The target is a bacterial VapC family toxin, from a type II toxin-antitoxin system. The site is largely helical, with hydrophobic patches set among acidic and basic side chains, and the binder is an antibody Fv. Every structure and binding effect here is computed; none is a laboratory measurement.

Target sequence: MKGKMPGTYLLDTAPLIYLMSNEDSVPSAVRRELADPGSEVFYSQISLWEIQIKYQLGKLPMSDEPAVVLPRELARYGFTKLDLTDAGIFGLSRLPSVHRDPFDRLLIVQAKLTGSTLVSPDKIFSKYPITIFW

Starting design: VH: QVQLVQSGAEVKKPGASVKLSCKASGYTFTDYRMNWVRQAPGQGLEWIGRILLLFSYISYAQKFQGRATLTADESTSTAYMELSSLRSEDTAVYFCARRERKLYPPPFDYWGQGTLVTVSS VL: DIQMTQSPSSLSASVGDRVTITCRASQSSSTPLNWYQQKPGKAPKLLIYATSNLYSGVPSRFSGSGSGTDFTLTISSLQPEDFATYYCQQSYSGPFTFGQGTKVEIK

Predicted starting complex, target first:
């Protein structure tokens, strides 16, 4: 649409899983925007870490190990990986102390550093100076 | 060549259960979600639910919550649908249909031949 | 849930007629819509996907259009093999709902 900038998006862990599994848990407007060929869709290395933990705890069943499943699925959807960097880690010192979840806080820094809109249903993110889309 | 081959017709009494199968061939089973749809005689199409094995995600239409159970076996590329506490209104042809796994909404591009389930006293 | 309402429920037409079937979605999500053809005793066949895209092998006399909540399937010149029941479907958000069907019969 005219006046709409090309979107740059960073997926929170839950939406990343939903898009590959139960897409109905992602609002249709969000799914349409992410599917636009002009959109740039990132996932974080932090989300891979969180998925691995959940899998080992038995909280995220999969047909095989995350190391086998995730590379194929992420390639299928065309998502671009964001690596965790030193700047990403040290950027935590500049975040307000809203909550304690280290995965969430690292995602926020990555969204700020890349100028990305964070795709997440979690209302806690609205308490930070980043753009949220849900 | 894509094929979805379903199990044969079933005759059941009220209160019984039925388990139907849908064997897929000609494509990578886990690249698609498997859906189940039924059609009562002279009636329209009614979506029952879907399954994706990779994440063990299953969803059902509200009408079938608690009665329908979807399973699948990747090693045999076979999807199953079990319906319990059968009633005469469950008499229908039951179809499996595949749906590609994509961000934008794909159609049901291939359907099984259907399995008639008759529930009579 | 998105409800799909088809109109008409049935129609009678002659070979060569232009046939139009409409489908209305209960929500204006701009969700693409699919059309299926079903003959008695057979599984549905995909005709149109994403509102207007003709599925492989489907004759060009079939076309789809629409936006918002209102969608149309058109058969430009009805053939003997087109006497069937037609269903619209939204497959964007579960539950994946179908219209109630439109039966196209010989006049």
């Amino acid at each position: 649409m005219k006046g709409k900038m090309p979107g740059t998006y960073l997926l929170d862990t839950a939406p990343l899983i939903y898009l590959m599994s139960n897409e109905d848990s992602v609002p249709s407007a969000v799914r349409r925007e992410l599917a636009d060929p002009g959109s740039e869709v990132f996932y974080s290395q932090i989300s891979l870490w969180e998925i691995q933990i959940k899998y080992q705890l038995g909280k995220l069943p999969m047909s095989d190990e995350p190391a086998v499943v995730l590379p194929r699925e992420l390639a299928r959807y065309g998502f671009t990986k964001l690596d965790l960097t030193d700047a990403g880690i040290f950027g935590l010192s500049r975040l307000p102390s809203v909550h304690r979840d280290p995965f969430d806080r690292l995602l926020i820094v990555q969204a700020k550093l890349t100028g990305s809109t964070l795709v997440s249903p979690d209302k806690i993110f609205s308490k930070y100076p980043i753009t949220i889309f849900w | 060549q894509v094929q979805l081959v379903q199990s044969g017709a079933e005759v059941k009494k009220p209160g019984a259960s039925v388990k139907l199968s849908c064997k897929a061939s000609g494509y990578t089973f886990t690249d698609y979600r498997m859906n189940w749809v039924r059609q009562a005689p002279g009636q329209g199409l009614e979506w029952i639910g879907r399954i994706l094995l990779l994440f063990s995600y299953i969803s059902y239409a509200q009408k079938f919550q608690g009665r329908a159970t979807l399973t699948a076996d990747e090693s045999t590329s076979t999807a199953y649908m079990e319906l319990s506490s059968l009633r005469s209104e469950d008499t229908a042809v039951y179809f499996c249909a595949r749906r590609e796994r994509k961000l934008y909404p794909p159609p049901f591009d291939y359907w099984g031949q259907g399995t008639l389930v008759t529930v009579s006293s | 849930d998105i409800q799909m309402t088809q109109s008409p429920s049935s129609l009678s037409a002659s070979v060569g007629d232009r046939v139009t079937i409409t489908c209305r979605a209960s929500q204006s999500s701009s969700t693409p819509l699919n059309w299926y053809q079903q003959k008695p005793g057979k599984a549905p066949k995909l005709l149109i996907y994403a509102t207007s895209n003709l599925y492989s092998g489907v004759p060009s006399r079939f076309s789809g259009s629409g936006s918002g909540t209102d969608f149309t399937l058109t058969i430009s010149s009805l053939q003997p093999e087109d006497f069937a029941t037609y269903y619209c479907q939204q497959s964007y958000s579960g539950p994946f709902t179908f219209g109630q069907g439109t039966k196209v019969e010989i006049k």

Residues are numbered sequentially along each chain, not by an antibody scheme. Each candidate is built on and compared with the incumbent, the best design so far.

## Candidate 1: heavy-chain 54 and 101

Problem: If you try heavy-chain L54Q and R101E, what outcome would you anticipate?

Solution: A predicted decline. In the starting design, L54 packs against target V69 and E73, while R101 forms a salt bridge with E73 and a hydrogen bond to the target's M20 backbone. The candidate has no reliable pose, so its contacts are unknown, but glutamate would plausibly repel E73.

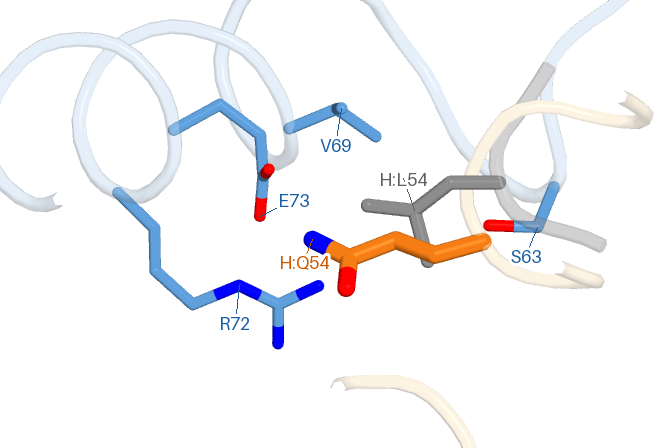
Heavy-chain L54Q overlaid on the earlier pose near target V69 and E73, with the old side chain gray, the new one orange and target residues blue. In every panel, a dashed line is a polar contact in that particular model; the text counts only contacts that most of the models share.

## Candidate 2: heavy-chain 31, light-chain 96

Problem: Are heavy-chain D31G and light-chain F96W together positive, negative or null for predicted affinity?

Solution: Negative, most likely. D31 forms a salt bridge with target R76, which glycine cannot do. F96 only grazes target D24, and tryptophan adds bulk there. With no dependable pose, either swap could be responsible.

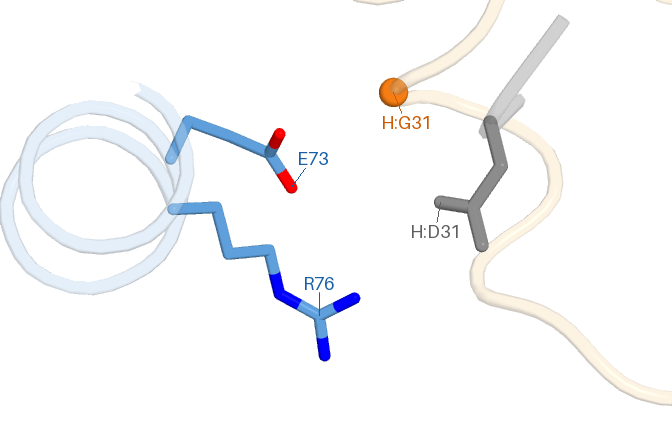
Heavy-chain D31G near target E73 and R76.

## Candidate 3: heavy-chain 99, light-chain 92

Problem: Would heavy-chain R99L with light-chain Y92R make binding worse or better?

Solution: Worse, by prediction. R99 pairs with target E23, and Y92 rests against target S28 while its backbone bonds to R31. The new pose is uncertain, but leucine cannot keep the salt bridge, and arginine would bring positive charge toward the already positive R31.

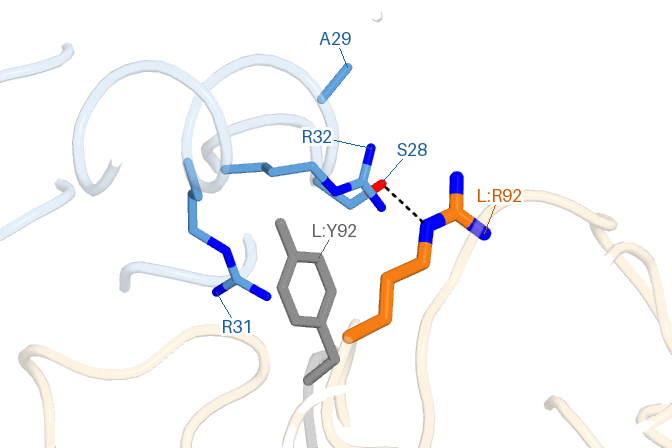
Light-chain Y92R near target S28, R31 and R32.

## Candidate 4: heavy-chain 101 and 103

Problem: Categorise heavy-chain R101M plus L103I: affinity-enhancing, reducing or neutral?

Solution: Affinity-reducing, as modelled, with no settled pose. Methionine lacks the charge R101 offers target E73. L103 nestles among target L19, L34, A35, Y77 and F79, where isoleucine, equally hydrophobic but branched nearer the backbone, may fit less well.

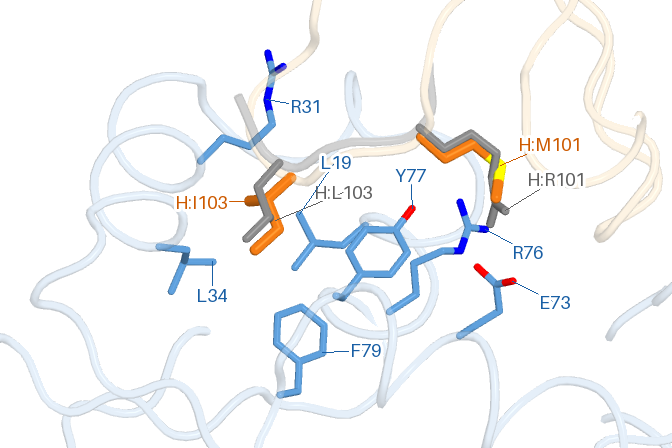
Heavy-chain L103I and R101M near target L34, E73, Y77 and F79.

## Candidate 5: heavy-chain 52 and 55

Problem: What would you anticipate from heavy-chain L52Y and F55Q?

Solution: A decline in computed binding. L52 lies against target S21, and F55 covers target M20, S21, M62 and V69. Tyrosine may crowd the first spot, and polar glutamine probably suits the mostly greasy second poorly. No trustworthy pose emerges to check either idea.

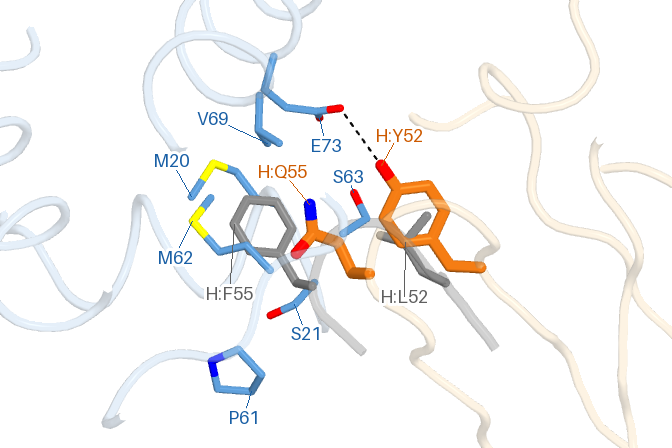
Heavy-chain F55Q and L52Y near target M20, S21, M62 and V69.

## Candidate 6: light-chain 96

Problem: Rate light-chain F96L as positive, negative or null for affinity.

Solution: Negative, the prediction says. F96 hardly reaches target D24, yet this swap alone leaves the pose uncertain. Target contacts do not explain that; perhaps the ring supports the antibody's own loops.

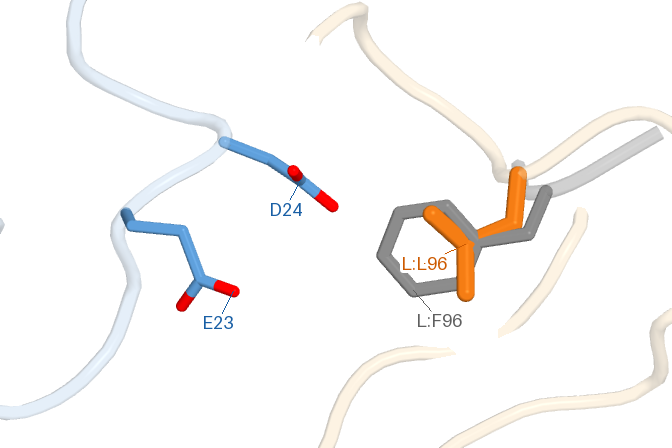
Light-chain F96L near target E23 and D24.

## Candidate 7: heavy-chain 54 and 104

Problem: Would heavy-chain L54V and Y104G weaken or strengthen binding?

Solution: Strengthen it, as computed, and this becomes the incumbent. V54 keeps leucine's backbone hydrogen bond with target S63 and its packing on E73, but gives up V69. Residue 104 merely brushes target A35, before and after. Elsewhere, heavy-chain R99 no longer sits close to target R31. Relief of that repulsion may help, though neither swap can be credited alone.

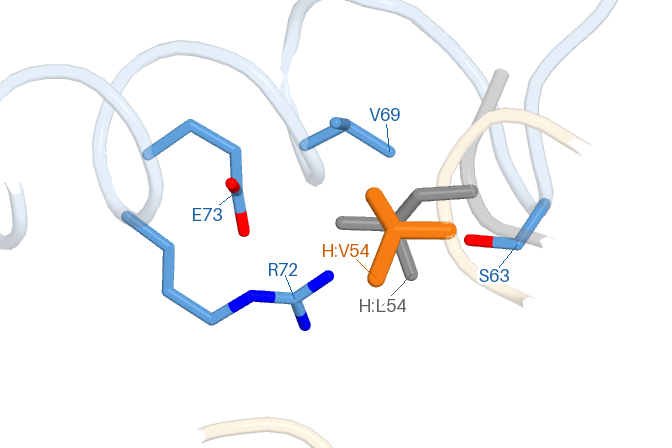
Heavy-chain L54V near target S63, V69 and E73.

## Candidate 8: heavy-chain 55, light-chain 92

Problem: Is heavy-chain F55N with light-chain Y92M affinity-enhancing, reducing or neutral?

Solution: Strongly reducing, by prediction. In the incumbent, F55 lies across target M20, S21, M62 and E73, while Y92 hydrogen-bonds to the backbone of target S28 and R32. The candidate cannot be placed reliably, but small, polar asparagine probably leaves that patch uncovered, and methionine lacks tyrosine's hydroxyl.

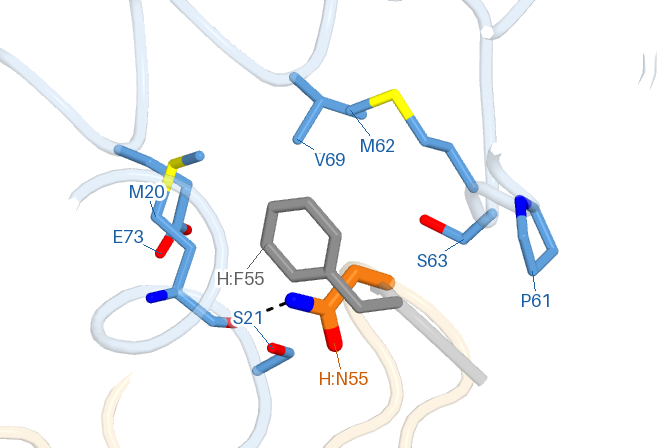
Heavy-chain F55N near target M20, S21, M62 and E73.

## Candidate 9: heavy-chain 54, light-chain 94

Problem: If you try heavy-chain V54Y and light-chain G94R, what happens?

Solution: A large predicted decline. Both positions hydrogen-bond through their backbones, V54 to target S63 and G94 to target D24. Bulky side chains may obstruct such close approaches, even though arginine complements D24 in charge. Without a credible pose, that remains an inference.

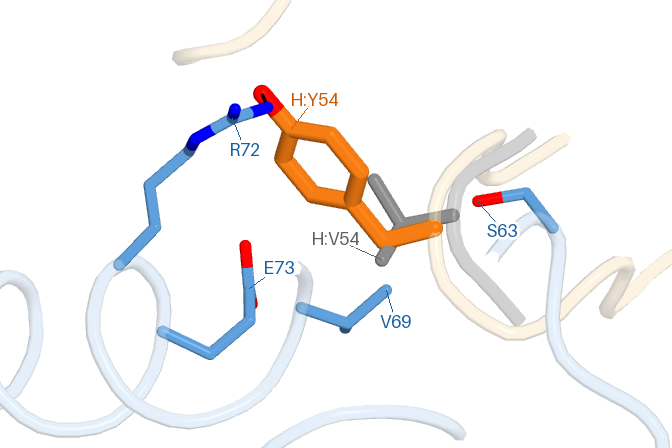
Heavy-chain V54Y near target S63, V69 and E73.

## Candidate 10: heavy-chain 55 and 103

Problem: Rate heavy-chain F55M plus L103F: positive, negative or null?

Solution: Strongly negative for expected affinity, and the pose is unresolved. Both swaps stay hydrophobic, so shape may be the issue. Methionine replaces the flat ring lying on target M20 and M62, while phenylalanine may overfill leucine's place between target L34, Y77 and F79.

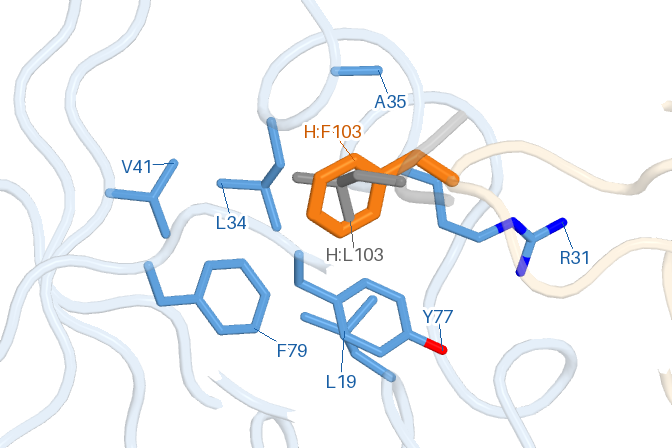
Heavy-chain L103F near target L34, Y77 and F79.

## Candidate 11: heavy-chain 52, light-chain 92

Problem: Would heavy-chain L52N and light-chain Y92D make a worse binder or a better one?

Solution: A better one, in the model, and the new incumbent. L52 only skims target M20 and S21, whereas N52 hydrogen-bonds to their backbone. D92 trades tyrosine's packing and bonds to the target backbone for a hydrogen bond to S28 and a salt bridge with R31, keeping its own backbone bond to R31. Light-chain S93 also gains a bond to R31.

These polar matches seem to outweigh losses elsewhere, including heavy-chain R101's bond to target M20 and L103's packing on target L19. Each swap's share is unknown.

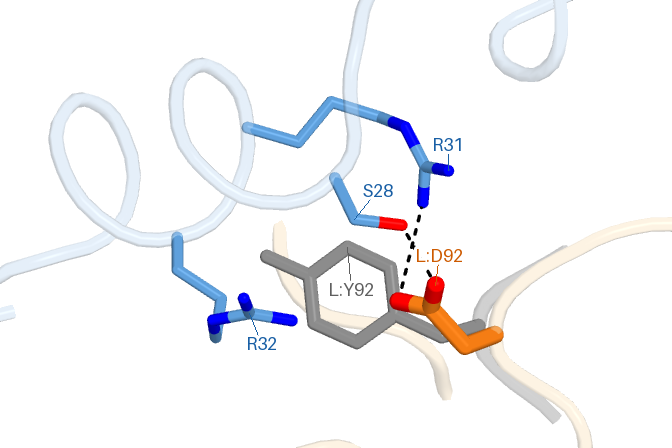
Light-chain Y92D near target S28, R31 and R32.

## Candidate 12: heavy-chain 53, light-chain 94

Problem: Categorise heavy-chain L53F with light-chain G94D: enhancing, reducing or neutral?

Solution: Sharply reducing for modelled affinity. Residue 53 stays at the fringe of target S63. D94 retains the backbone bond to target D24 but presses a negative charge against that aspartate, and light-chain S93 loses its bond to target R31. Repulsion is the likely cost, despite some added packing.

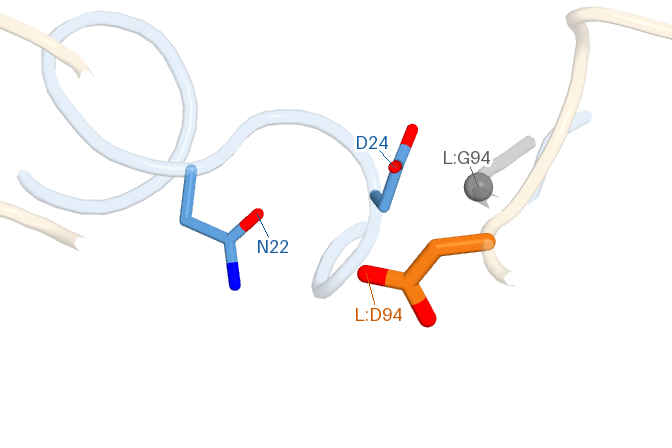
Light-chain G94D near target N22 and D24.

## Candidate 13: heavy-chain 55 and 57

Problem: What would you anticipate from heavy-chain F55L and Y57I?

Solution: A steep predicted decline, with no clear pose. F55 covers target M20, S21, M62 and V69, while Y57 packs against target S21 and N22 and hydrogen-bonds to N22. The smaller replacements probably cover less surface, and isoleucine has no polar group to offer.

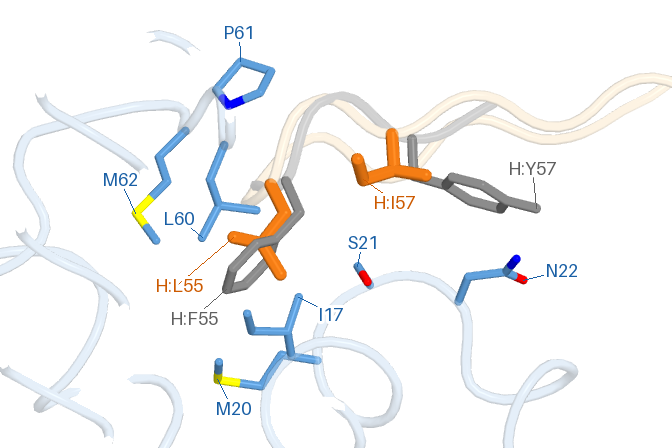
Heavy-chain F55L and Y57I near target M20, S21, N22 and M62.

## Candidate 14: light-chain 32

Problem: Is light-chain P32Y positive, negative or null for affinity?

Solution: Negative, as computed. Proline makes no consistent target contact, and tyrosine gains packing on target R32. However, light-chain S30 and S93 lose their hydrogen bonds to target R32 and R31, respectively. The new ring, or the loss of proline's rigidity, may disturb that network.

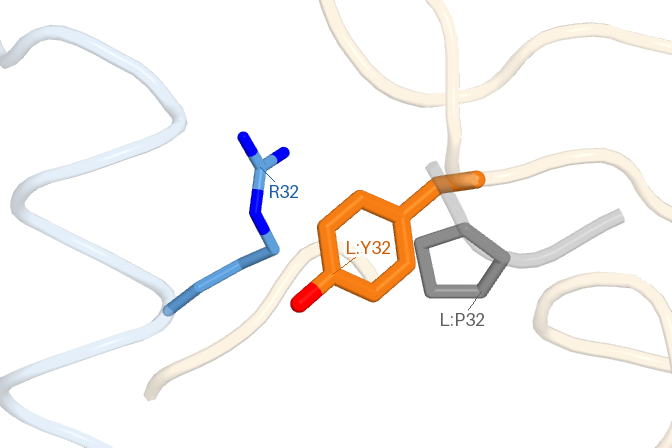
Light-chain P32Y beside target R32.

## Candidate 15: heavy-chain 54 and 56

Problem: Would heavy-chain V54K and S56D make binding worse or better?

Solution: Much worse, by prediction. K54 keeps the backbone bond with target S63 but loses valine's packing on E73 and forms no salt bridge in return. Residue 56 remains marginal to target P61, and light-chain S30 loses its bond to target R32. The added charges apparently find no partners.

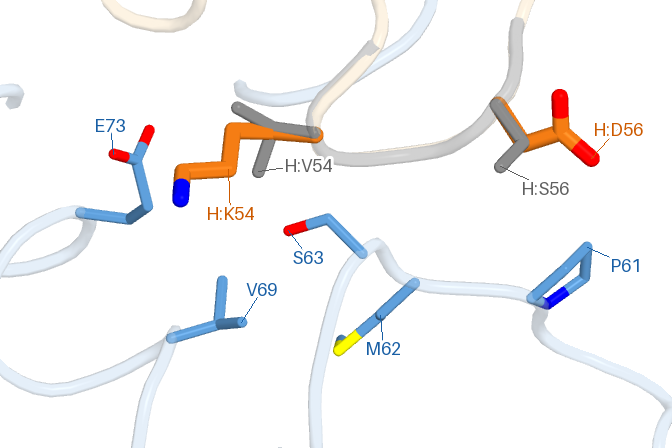
Heavy-chain V54K and S56D near target P61, S63 and E73.

## Candidate 16: heavy-chain 33

Problem: Categorise heavy-chain R33Y: affinity-enhancing, reducing or neutral?

Solution: Affinity-enhancing in the prediction, so it is carried forward. R33 bonds to the backbone of target S21 and forms a salt bridge with E23; tyrosine makes only glancing contact with either. Heavy-chain R101 regains its bond to the target's M20 backbone. The contacts do not fully explain the gain, but with heavy-chain R50 and R99 both pairing with E23 afterwards, another arginine may have been surplus.

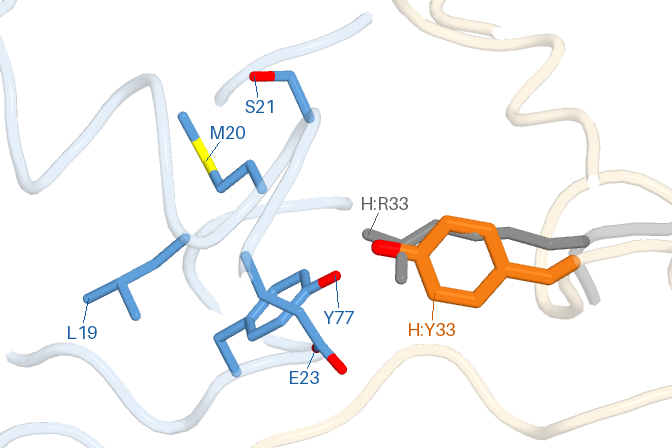
Heavy-chain R33Y near target M20, S21 and E23.

## What this target wants

The best design carries heavy-chain R33Y, L52N, L54V and Y104G with light-chain Y92D. It is predicted to bind far better than the start, with a confidently modelled interface.

Final design: VH: QVQLVQSGAEVKKPGASVKLSCKASGYTFTDYYMNWVRQAPGQGLEWIGRINLVFSYISYAQKFQGRATLTADESTSTAYMELSSLRSEDTAVYFCARRERKLGPPPFDYWGQGTLVTVSS VL: DIQMTQSPSSLSASVGDRVTITCRASQSSSTPLNWYQQKPGKAPKLLIYATSNLYSGVPSRFSGSGSGTDFTLTISSLQPEDFATYYCQQSDSGPFTFGQGTKVEIK

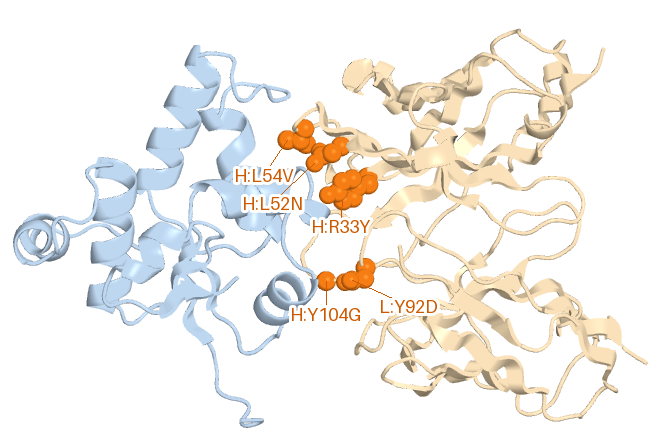
The final complex, with the target pale blue, the binder pale orange and side chains that differ from the start as orange spheres.

The predictions favor hydrophobic anchors of particular shapes: heavy-chain F55 on target M20 and M62, Y57 along S21 and N22, and L103 among L34, A35, Y77 and F79. Every candidate that alters them fares worse, though always with a second swap present.

Around these anchors, the models favor matched charges. Heavy-chain D31 meets target R72 and R76, R50 meets E23 and D24, R99 meets E23, and R101 meets E73. Light-chain D92, helped by S93, holds target R31. Near the target backbone, compact residues do well: heavy-chain N52 at M20 and S21, and V54 at S63.

The predictions also favor neutral tyrosine over arginine at heavy-chain 33, and keeping light-chain P32, G94 and F96. They argue against acids facing target D24 or E73, positive charge beside target R31, and long or bulky side chains at heavy-chain 54 and light-chain 94, where the backbones make the hydrogen bonds.